# Shaping a minibinder against a nuclear transport factor 2 family protein

The target was a nuclear transport factor 2 family protein from the Terrabacteria group: MANHEHIERLVRRQARAWEINDFDLAAEDWLPDGELIAPGGRWTLPELRSEMEGFHAGYSDLKVTVANVFCSRDGTQVAIEWLWEVTRRSDGERSTTHDAIIVDLAEGQIKSWREYFDPTSSVEAPS

The starting design was a 64-residue minibinder: SDLRSKMTPPQERGFNFLLRYIRENPERADDPDFVAEIEREAALAFGAGTELYDEVIDFLMSAR

The two are predicted to dock like this:
Amino acid sequence: MANHEHIERLVRRQARAWEINDFDLAAEDWLPDGELIAPGGRWTLPELRSEMEGFHAGYSDLKVTVANVFCSRDGTQVAIEWLWEVTRRSDGERSTTHDAIIVDLAEGQIKSWREYFDPTSSVEAPS
Amino acid sequence: SDLRSKMTPPQERGFNFLLRYIRENPERADDPDFVAEIEREAALAFGAGTELYDEVIDFLMSAR
Repeated sequence: MANHEHIERLVRRQARAWEINDFDLAAEDWLPDGELIAPGGRWTLPELRSEMEGFHAGYSDLKVTVANVFCSRDGTQVAIEWLWEVTRRSDGERSTTHDAIIVDLAEGQIKSWREYFDPTSSVEAPS
Repeated sequence: SDLRSKMTPPQERGFNFLLRYIRENPERADDPDFVAEIEREAALAFGAGTELYDEVIDFLMSAR
């Protein structure tokens, strides 16, 4: 119970932190040496501060919908499905991306955040 | 046309990483292992065989 509730709150804090451009809120759940791994590269926690700043410079009106959260019995791994709705500032285009994430936790904090997405699914936006 | 306008936010994040990775490693420009790393990550982010992937690879290889 407590582990699942902690994990649910952790995931919602991550979503909220990105929605409101509050890196310090996101960082509260991360180990200092935690890393994000995703198609295209990998980022240290300090690098994610710059990524969040850059994201908000190019995009607005982020809405994160947490569709599913699953956790391992021992609370060391989390699986997330979530959607990002965003507006690109340059042309006002609204789009949605879908991510699956596997999180490794150490002592209840993010050690690795591994993102997976289908590079072709985002092109299915309604015409 | 602007290549970035064809990307999702996570694709653009990956593109920015790869461009920085190239810029920060000029001594590896002709290293086949370096090129393979870039191609592999781009394939994951953009989808091997797609038009966007081909455009991204052309751009990244020119940036070496």

The site included an aromatic patch around target F55, Y59 and W84, a loop and strand running from P39 to W43, and the charged residues E47, R88 and E115. The binder's first helix supplied most of the contacts, while its second met target P39 to G41.

All structures and binding effects here were computed, and none was tested by experiment. Each mutant was compared with the parent, meaning the best design up to that point.

## The first helix and the aromatic patch

The first mutant carried E to R at position 12, which greatly diminished predicted binding. Binder E12 had hydrogen-bonded to target Y59, whereas the mutant had no reliable docked arrangement. Arginine reverses the charge and cannot accept a hydrogen bond as glutamate does, which may explain the loss.

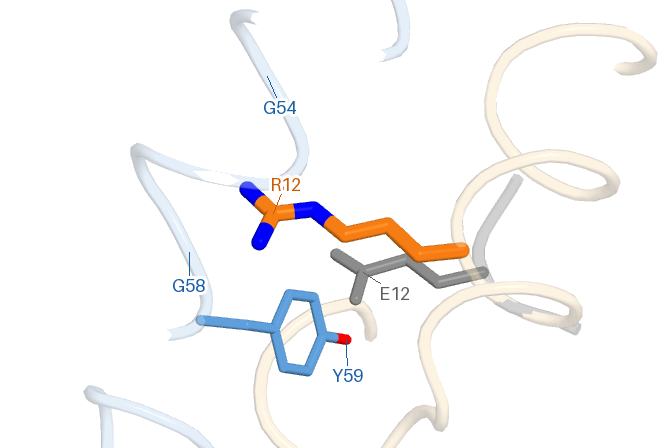
E to R at position 12 near target G54, G58 and Y59, with the old side chain gray, the new one orange and target residues blue. In every panel, a dashed line is a polar contact in that particular model; only those that persist from model to model count as bonds in the text.

For M to E at position 7, F to W at 17 and L to R at 44, the predicted outcome was a large loss of affinity. Binder M7 had grazed target Y59 and R88, F17 had lain against G41 to W43, and L44 against P39. Two greasy side chains became charged, but the model could not place this mutant, and no swap could be singled out.

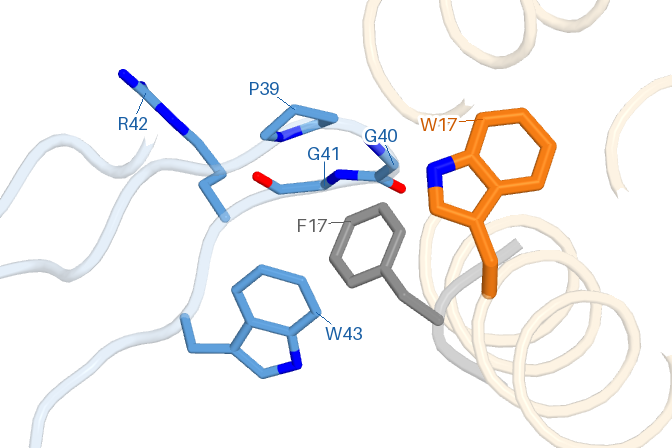
F to W at position 17 beside target P39 to W43, with the mutant laid onto the parent's pose.

With P to L at position 9, the binder was predicted to perform on a par with the parent. Leucine kept proline's contacts with target F55, Y59 and V86 and also reached W84. The extra contact brought no evident benefit, and proline stayed.

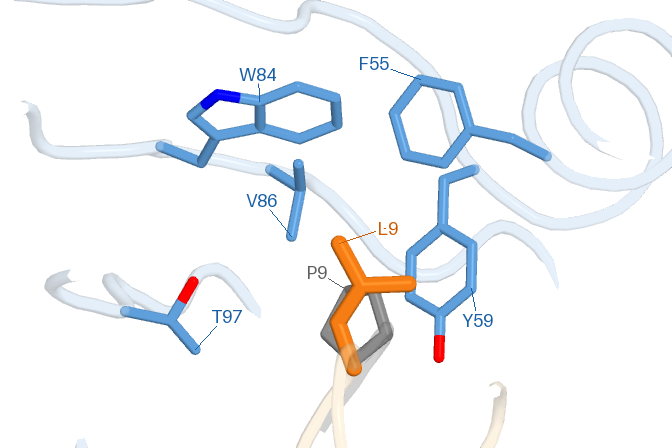
P to L at position 9 among target F55, Y59, W84 and V86.

Swapping P to M at position 9 was a predicted upgrade, and this mutant became the parent. Methionine rested against target F55, Y59 and W84, giving up V86, while binder L18 gained contact with target G40. Since leucine had also reached W84, the advantage may have come from how a flexible, unbranched chain fitted among the rings.

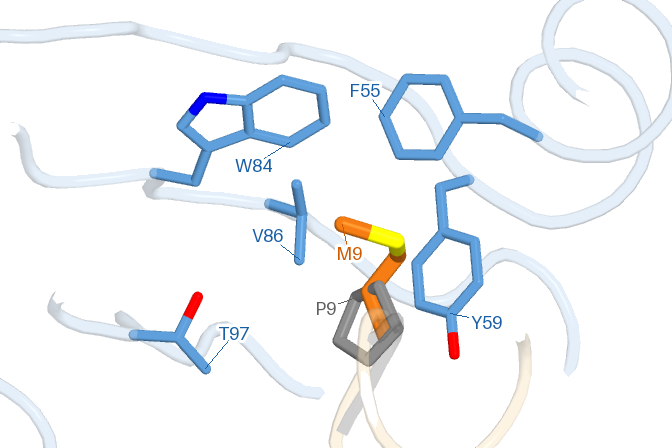
P to M at position 9 among target F55, Y59, W84 and V86.

## The target's glycine loop and its surroundings

The next mutant paired S to D at position 5 with E to Q at 41, and modelled binding was diminished. Binder S5 had made a backbone hydrogen bond to target R88; D5 instead sat near the like charge of target D91. Binder Q41 still bonded to the backbone of target G40 and added G41, but binder L18 left G40. Charge repulsion or the loss of glutamate's charge could have been responsible.

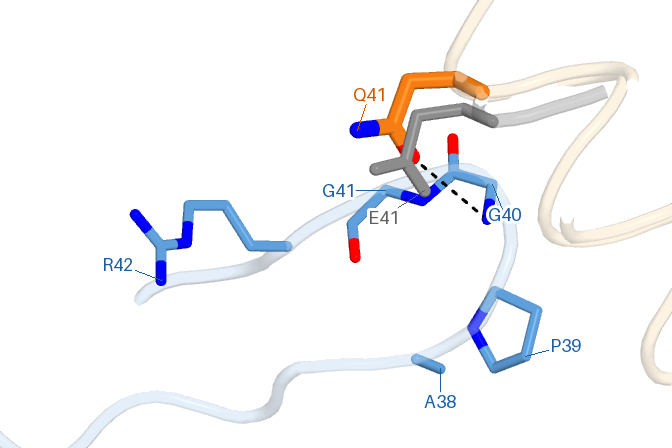
E to Q at position 41 beside target A38 to R42.

For P to Y at position 10, E to L at 41 and L to I at 44, the prediction was a steep fall in affinity. The binder docked differently. Position 10 moved from target T97 and F117 to the region of I37 and Y116, position 41 from G40 to F70, and position 44 from P39 to E81 and H98 to A100. These new contacts reflected a displaced binder and said little about each swap's local fit.

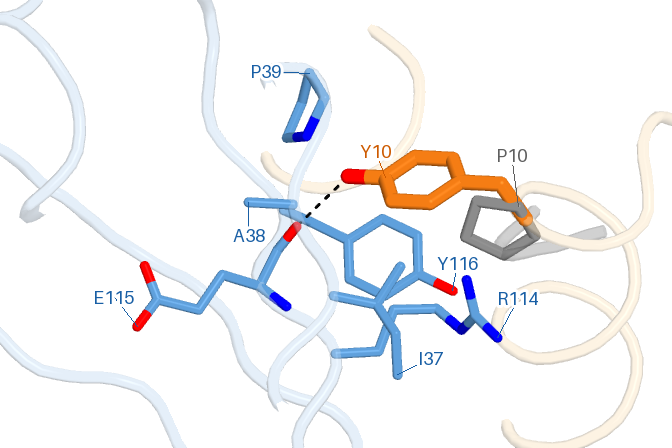
P to Y at position 10 near target I37 to P39 and R114 to Y116, with the old binder laid onto the new pose.

The mutant with E to N at position 41 was predicted to perform far worse than the parent. Asparagine still touched target G40 but lost glutamate's hydrogen bond to its backbone, probably because it is shorter. Binder L18 and A45 lost their hold on the same loop, and binder E24 approached the like-charged target E47. New contacts from binder T8 and Q11 to target P119 did not compensate.

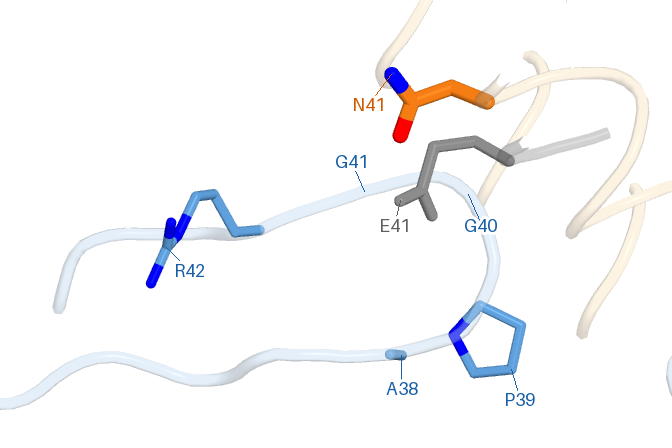
E to N at position 41 beside target A38 to R42.

Together, P to I at position 10 and E to S at 41 were a severe downgrade in the model, leaving no dependable complex. Binder P10 had rested on target T97 and F117. Serine, like asparagine, was probably too short to replace glutamate at target G40, although isoleucine may also have contributed.

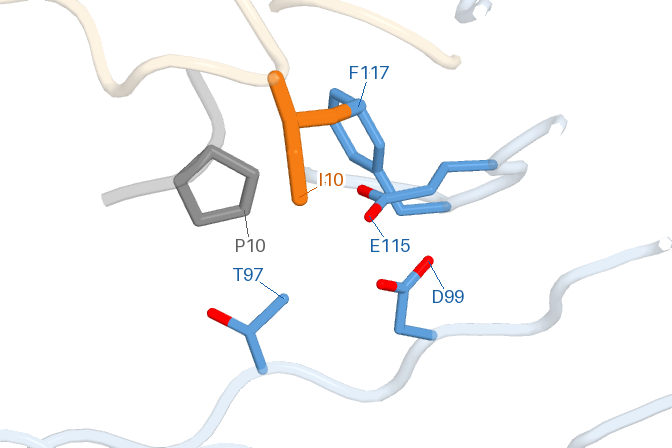
P to I at position 10 near target T97, D99, E115 and F117.

Another mutant combined G to S at position 14, A to L at 45 and G to I at 47, and predicted binding was sharply reduced. Each larger residue added contacts: binder S14 bonded to target G40, L45 extended from P39 to F117 and P119, and I47 met T120. Of the parent's contacts, binder L18 lost G40. The added bulk may have crowded a close-fitting surface.

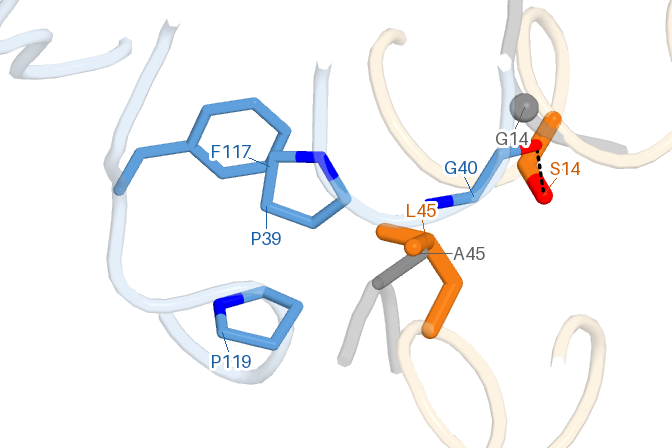
A to L at position 45 and G to S at 14 near target P39, G40, F117 and P119.

For S to Y at position 5 with G to V at 47, the computed outcome was a large loss of affinity. Binder S5 had bonded to target R88, and G47 had only brushed P119. Both swaps enlarged small loop residues, perhaps restricting the backbone, but no trustworthy complex emerged to show it.

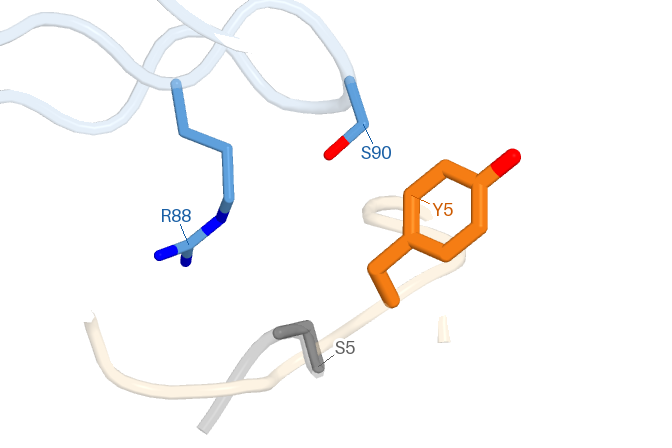
S to Y at position 5 near target R88 and S90, with the mutant laid onto the parent's pose.

Carrying R to H at position 20 and A to F at 45, the binder was expected to fare far worse than the parent, and its placement was uncertain. Histidine, short and mostly neutral, was unlikely to keep binder R20's salt bridge to target E47. Phenylalanine may have been too large where alanine had met target P39.

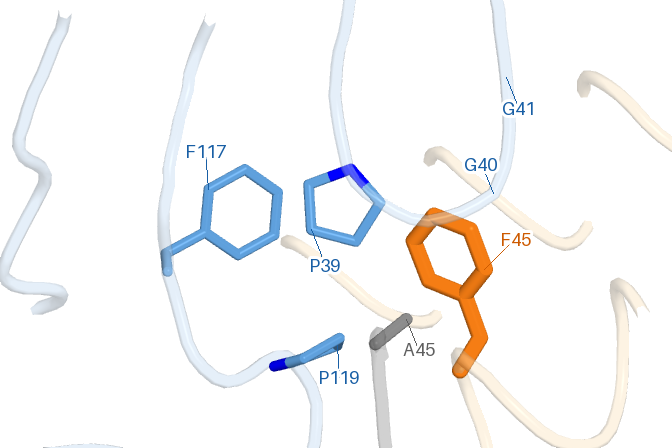
A to F at position 45 near target P39 to G41, F117 and P119.

Taken together, M to S at position 9, G to W at 14 and A to S at 43 were a major predicted downgrade, with no convincing binding mode. Serine offered little to cover the aromatic patch, while tryptophan added bulk where glycine had skimmed target P39 and G40. Binder A43 had scarcely met target P119. The individual effects could not be separated.

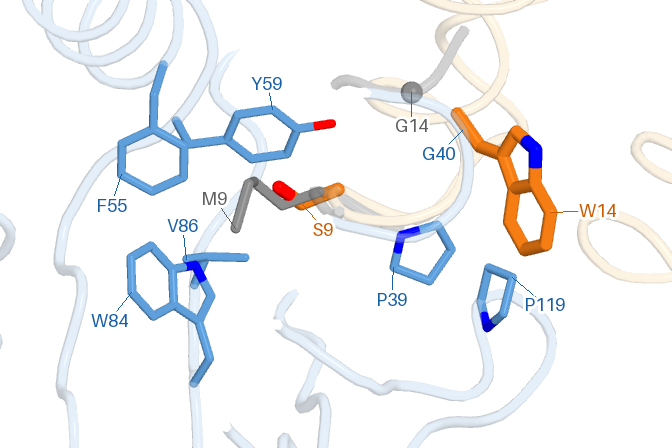
M to S at position 9 and G to W at 14 near target P39, G40, F55, Y59 and W84.

## The first helix along target W43, E47 and E51

The next mutant carried M to Y at position 9 and F to W at 17; predicted binding was enhanced, and it became the parent. Binder Y9 kept target F55, Y59 and W84 and added packing and a hydrogen bond with E51. Binder W17 retained target G41 to W43, reached G40 and bonded to the backbone of R42. Binder R13 also gained target E51, while L18 lost G40. Both new rings offered a polar group as well as a packing surface, and either could have helped.

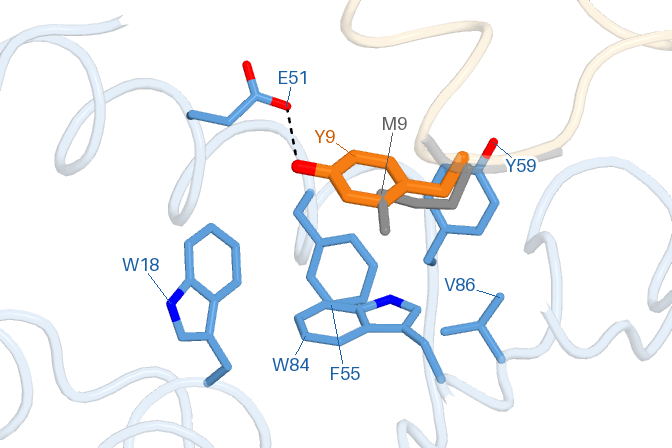
M to Y at position 9 among target W18, E51, F55, Y59 and W84.

For P to Q at position 10, W to K at 17 and L to I at 19, the predicted outcome was a gain of affinity, and all three were carried forward. Binder Q10 kept target T97 and F117, added W84 and hydrogen-bonded to T97. Binder K17 retained target G40, W43 and the R42 backbone bond, and took over the E47 salt bridge from binder R20. Lysine's long hydrocarbon stem and charged tip plausibly suited this mixed surface. Binder L18 regained target G40, T8 left T97, and position 19 had no lasting contact before or after. No swap was isolated as the cause.

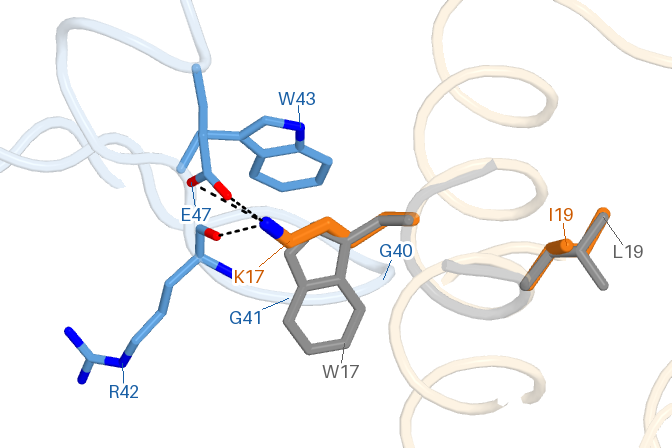
W to K at position 17 and L to I at 19, with target G40 to W43 and E47.

## The loop at target R88 and the first helix

With S to Y at position 5, Y to E at 9 and L to N at 18, the binder was predicted to perform far worse than the parent. It shifted on the target: binder Y5 lost R88, N18 only grazed G40, and Q10 and Q11 left W84 and F117, respectively. Binder E9 stayed in the aromatic patch and bonded to target W84 but lost E51. A negative charge probably suited that nonpolar patch and its acidic neighbor poorly.

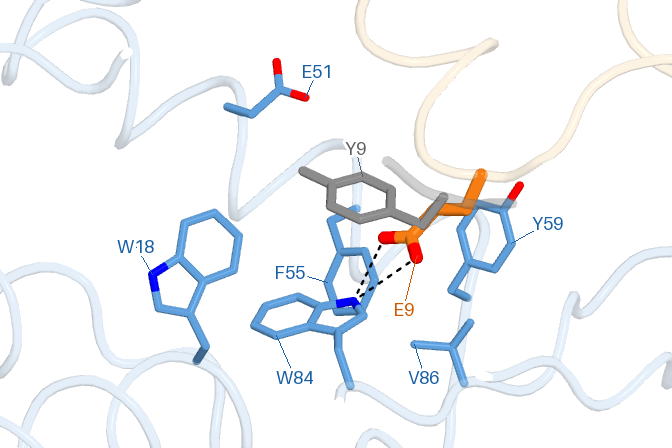
Y to E at position 9 among target E51, F55, Y59, W84 and V86.

Combining S to D at position 5, L to N at 18 and F to L at 46 was a predicted downgrade. Binder D5 kept the backbone bond to target R88, adding a salt bridge there and a hydrogen bond to S90. However, binder N18 and K17 lost target G40, and Y9 packed less against E51. Position 46 remained marginal to target P119. Looser packing may have outweighed the new polar contacts.

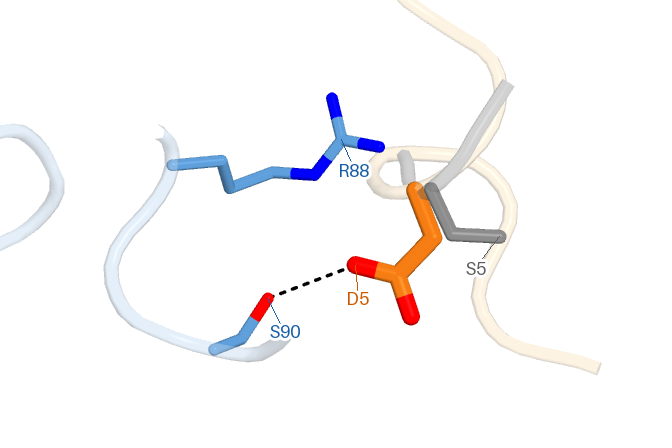
S to D at position 5 near target R88 and S90.

The next mutant carried Y to W at position 9, which left predicted binding essentially unaffected, so tyrosine stayed. Tryptophan covered the same target residues, E51, F55, Y59 and W84, without the hydrogen bond to E51, while binder Q10 gained one to target D99. Filling the patch seemed to matter more than that particular bond.

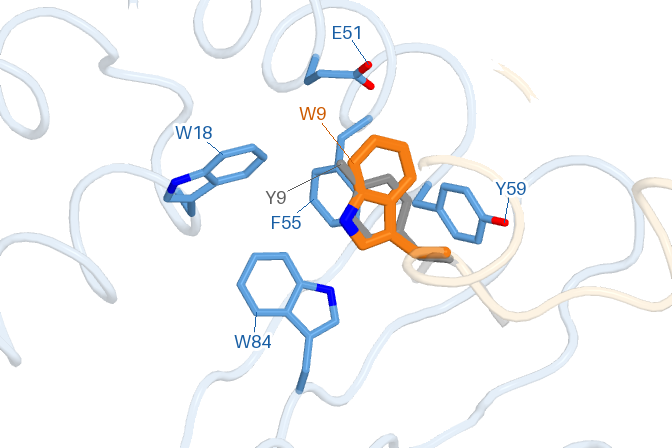
Y to W at position 9 among target W18, E51, F55, Y59 and W84.

For S to G at position 5, R to Y at 13 and L to F at 44, the predicted outcome was a heavy loss of affinity, with no credible docking. Binder R13 had lain against target W43 and E51 and formed a salt bridge with E115, which tyrosine could not reproduce. A looser loop near target R88 or a bulkier residue on P39 may also have hurt.

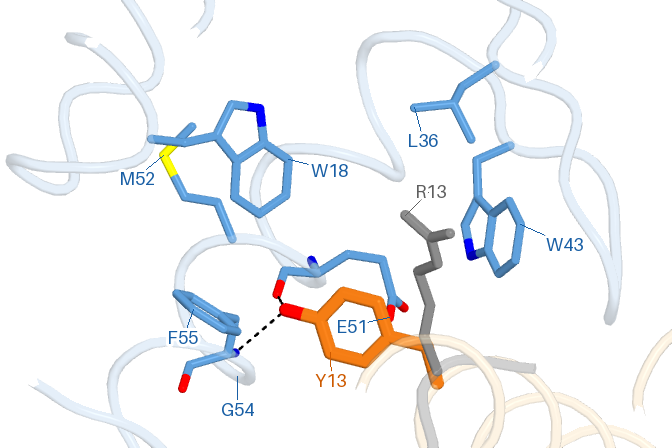
R to Y at position 13 near target W18, L36, W43, E51 and F55.

The mutant with S to D at position 5 and K to R at 17 was predicted to match the parent and was not kept. Binder D5 preserved the backbone bond to target R88, and R17 kept lysine's contacts with G40, R42 and W43. The salt bridge to target E47 passed back to binder R20, while Q11 lost a bond to the P119 backbone. Either basic position seemed able to serve E47.

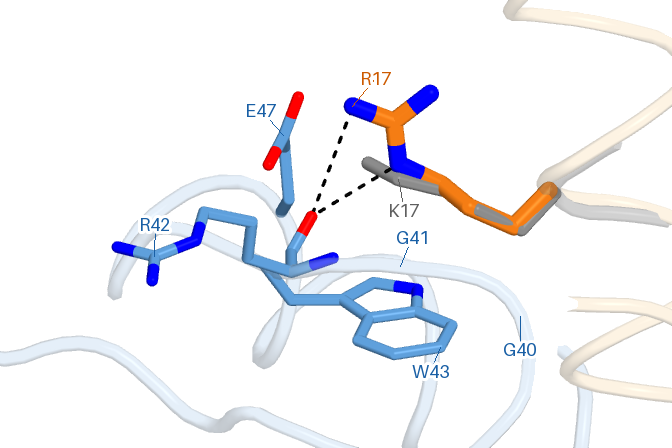
K to R at position 17 beside target G40 to W43 and E47.

## The whole interface

The best design differed from the start by P to Y at position 9, P to Q at 10, F to K at 17 and L to I at 19. Its interface was modelled with confidence, and its predicted binding was far better than the start's.

Its sequence was: SDLRSKMTYQQERGFNKLIRYIRENPERADDPDFVAEIEREAALAFGAGTELYDEVIDFLMSAR

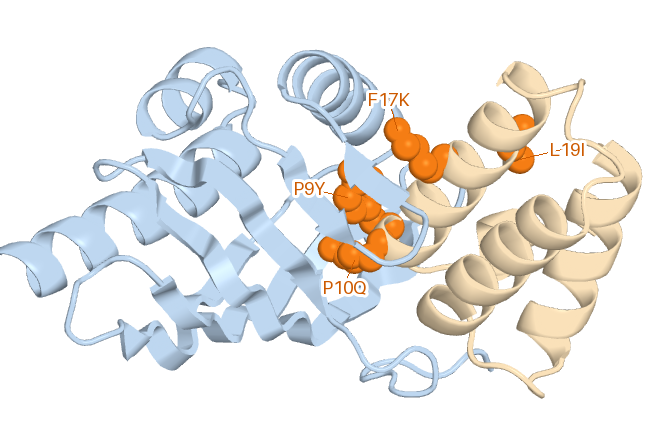
The final complex, with the target pale blue, the binder pale orange and side chains that differ from the start as orange spheres.

The predictions favored a first helix with a large, uncharged side chain at position 9, such as tyrosine or tryptophan, against target F55, Y59 and W84. They supported keeping binder E12 for target Y59 and, less directly, R13 for W43 and E115. The best design also had glutamine at 10 for target T97 and a long basic residue at 17 for W43 and E47, though these were introduced together.

Around target P39 and G40, the predictions favored keeping binder E41 to reach the backbone, with L18, L44 and A45 providing packing. They disfavored reversing the charge at 12 or shortening 41. With less certainty, because the swaps came in groups, they also disfavored serine or glutamate at 9, tyrosine at 5, and added bulk at 14, 45 and 47.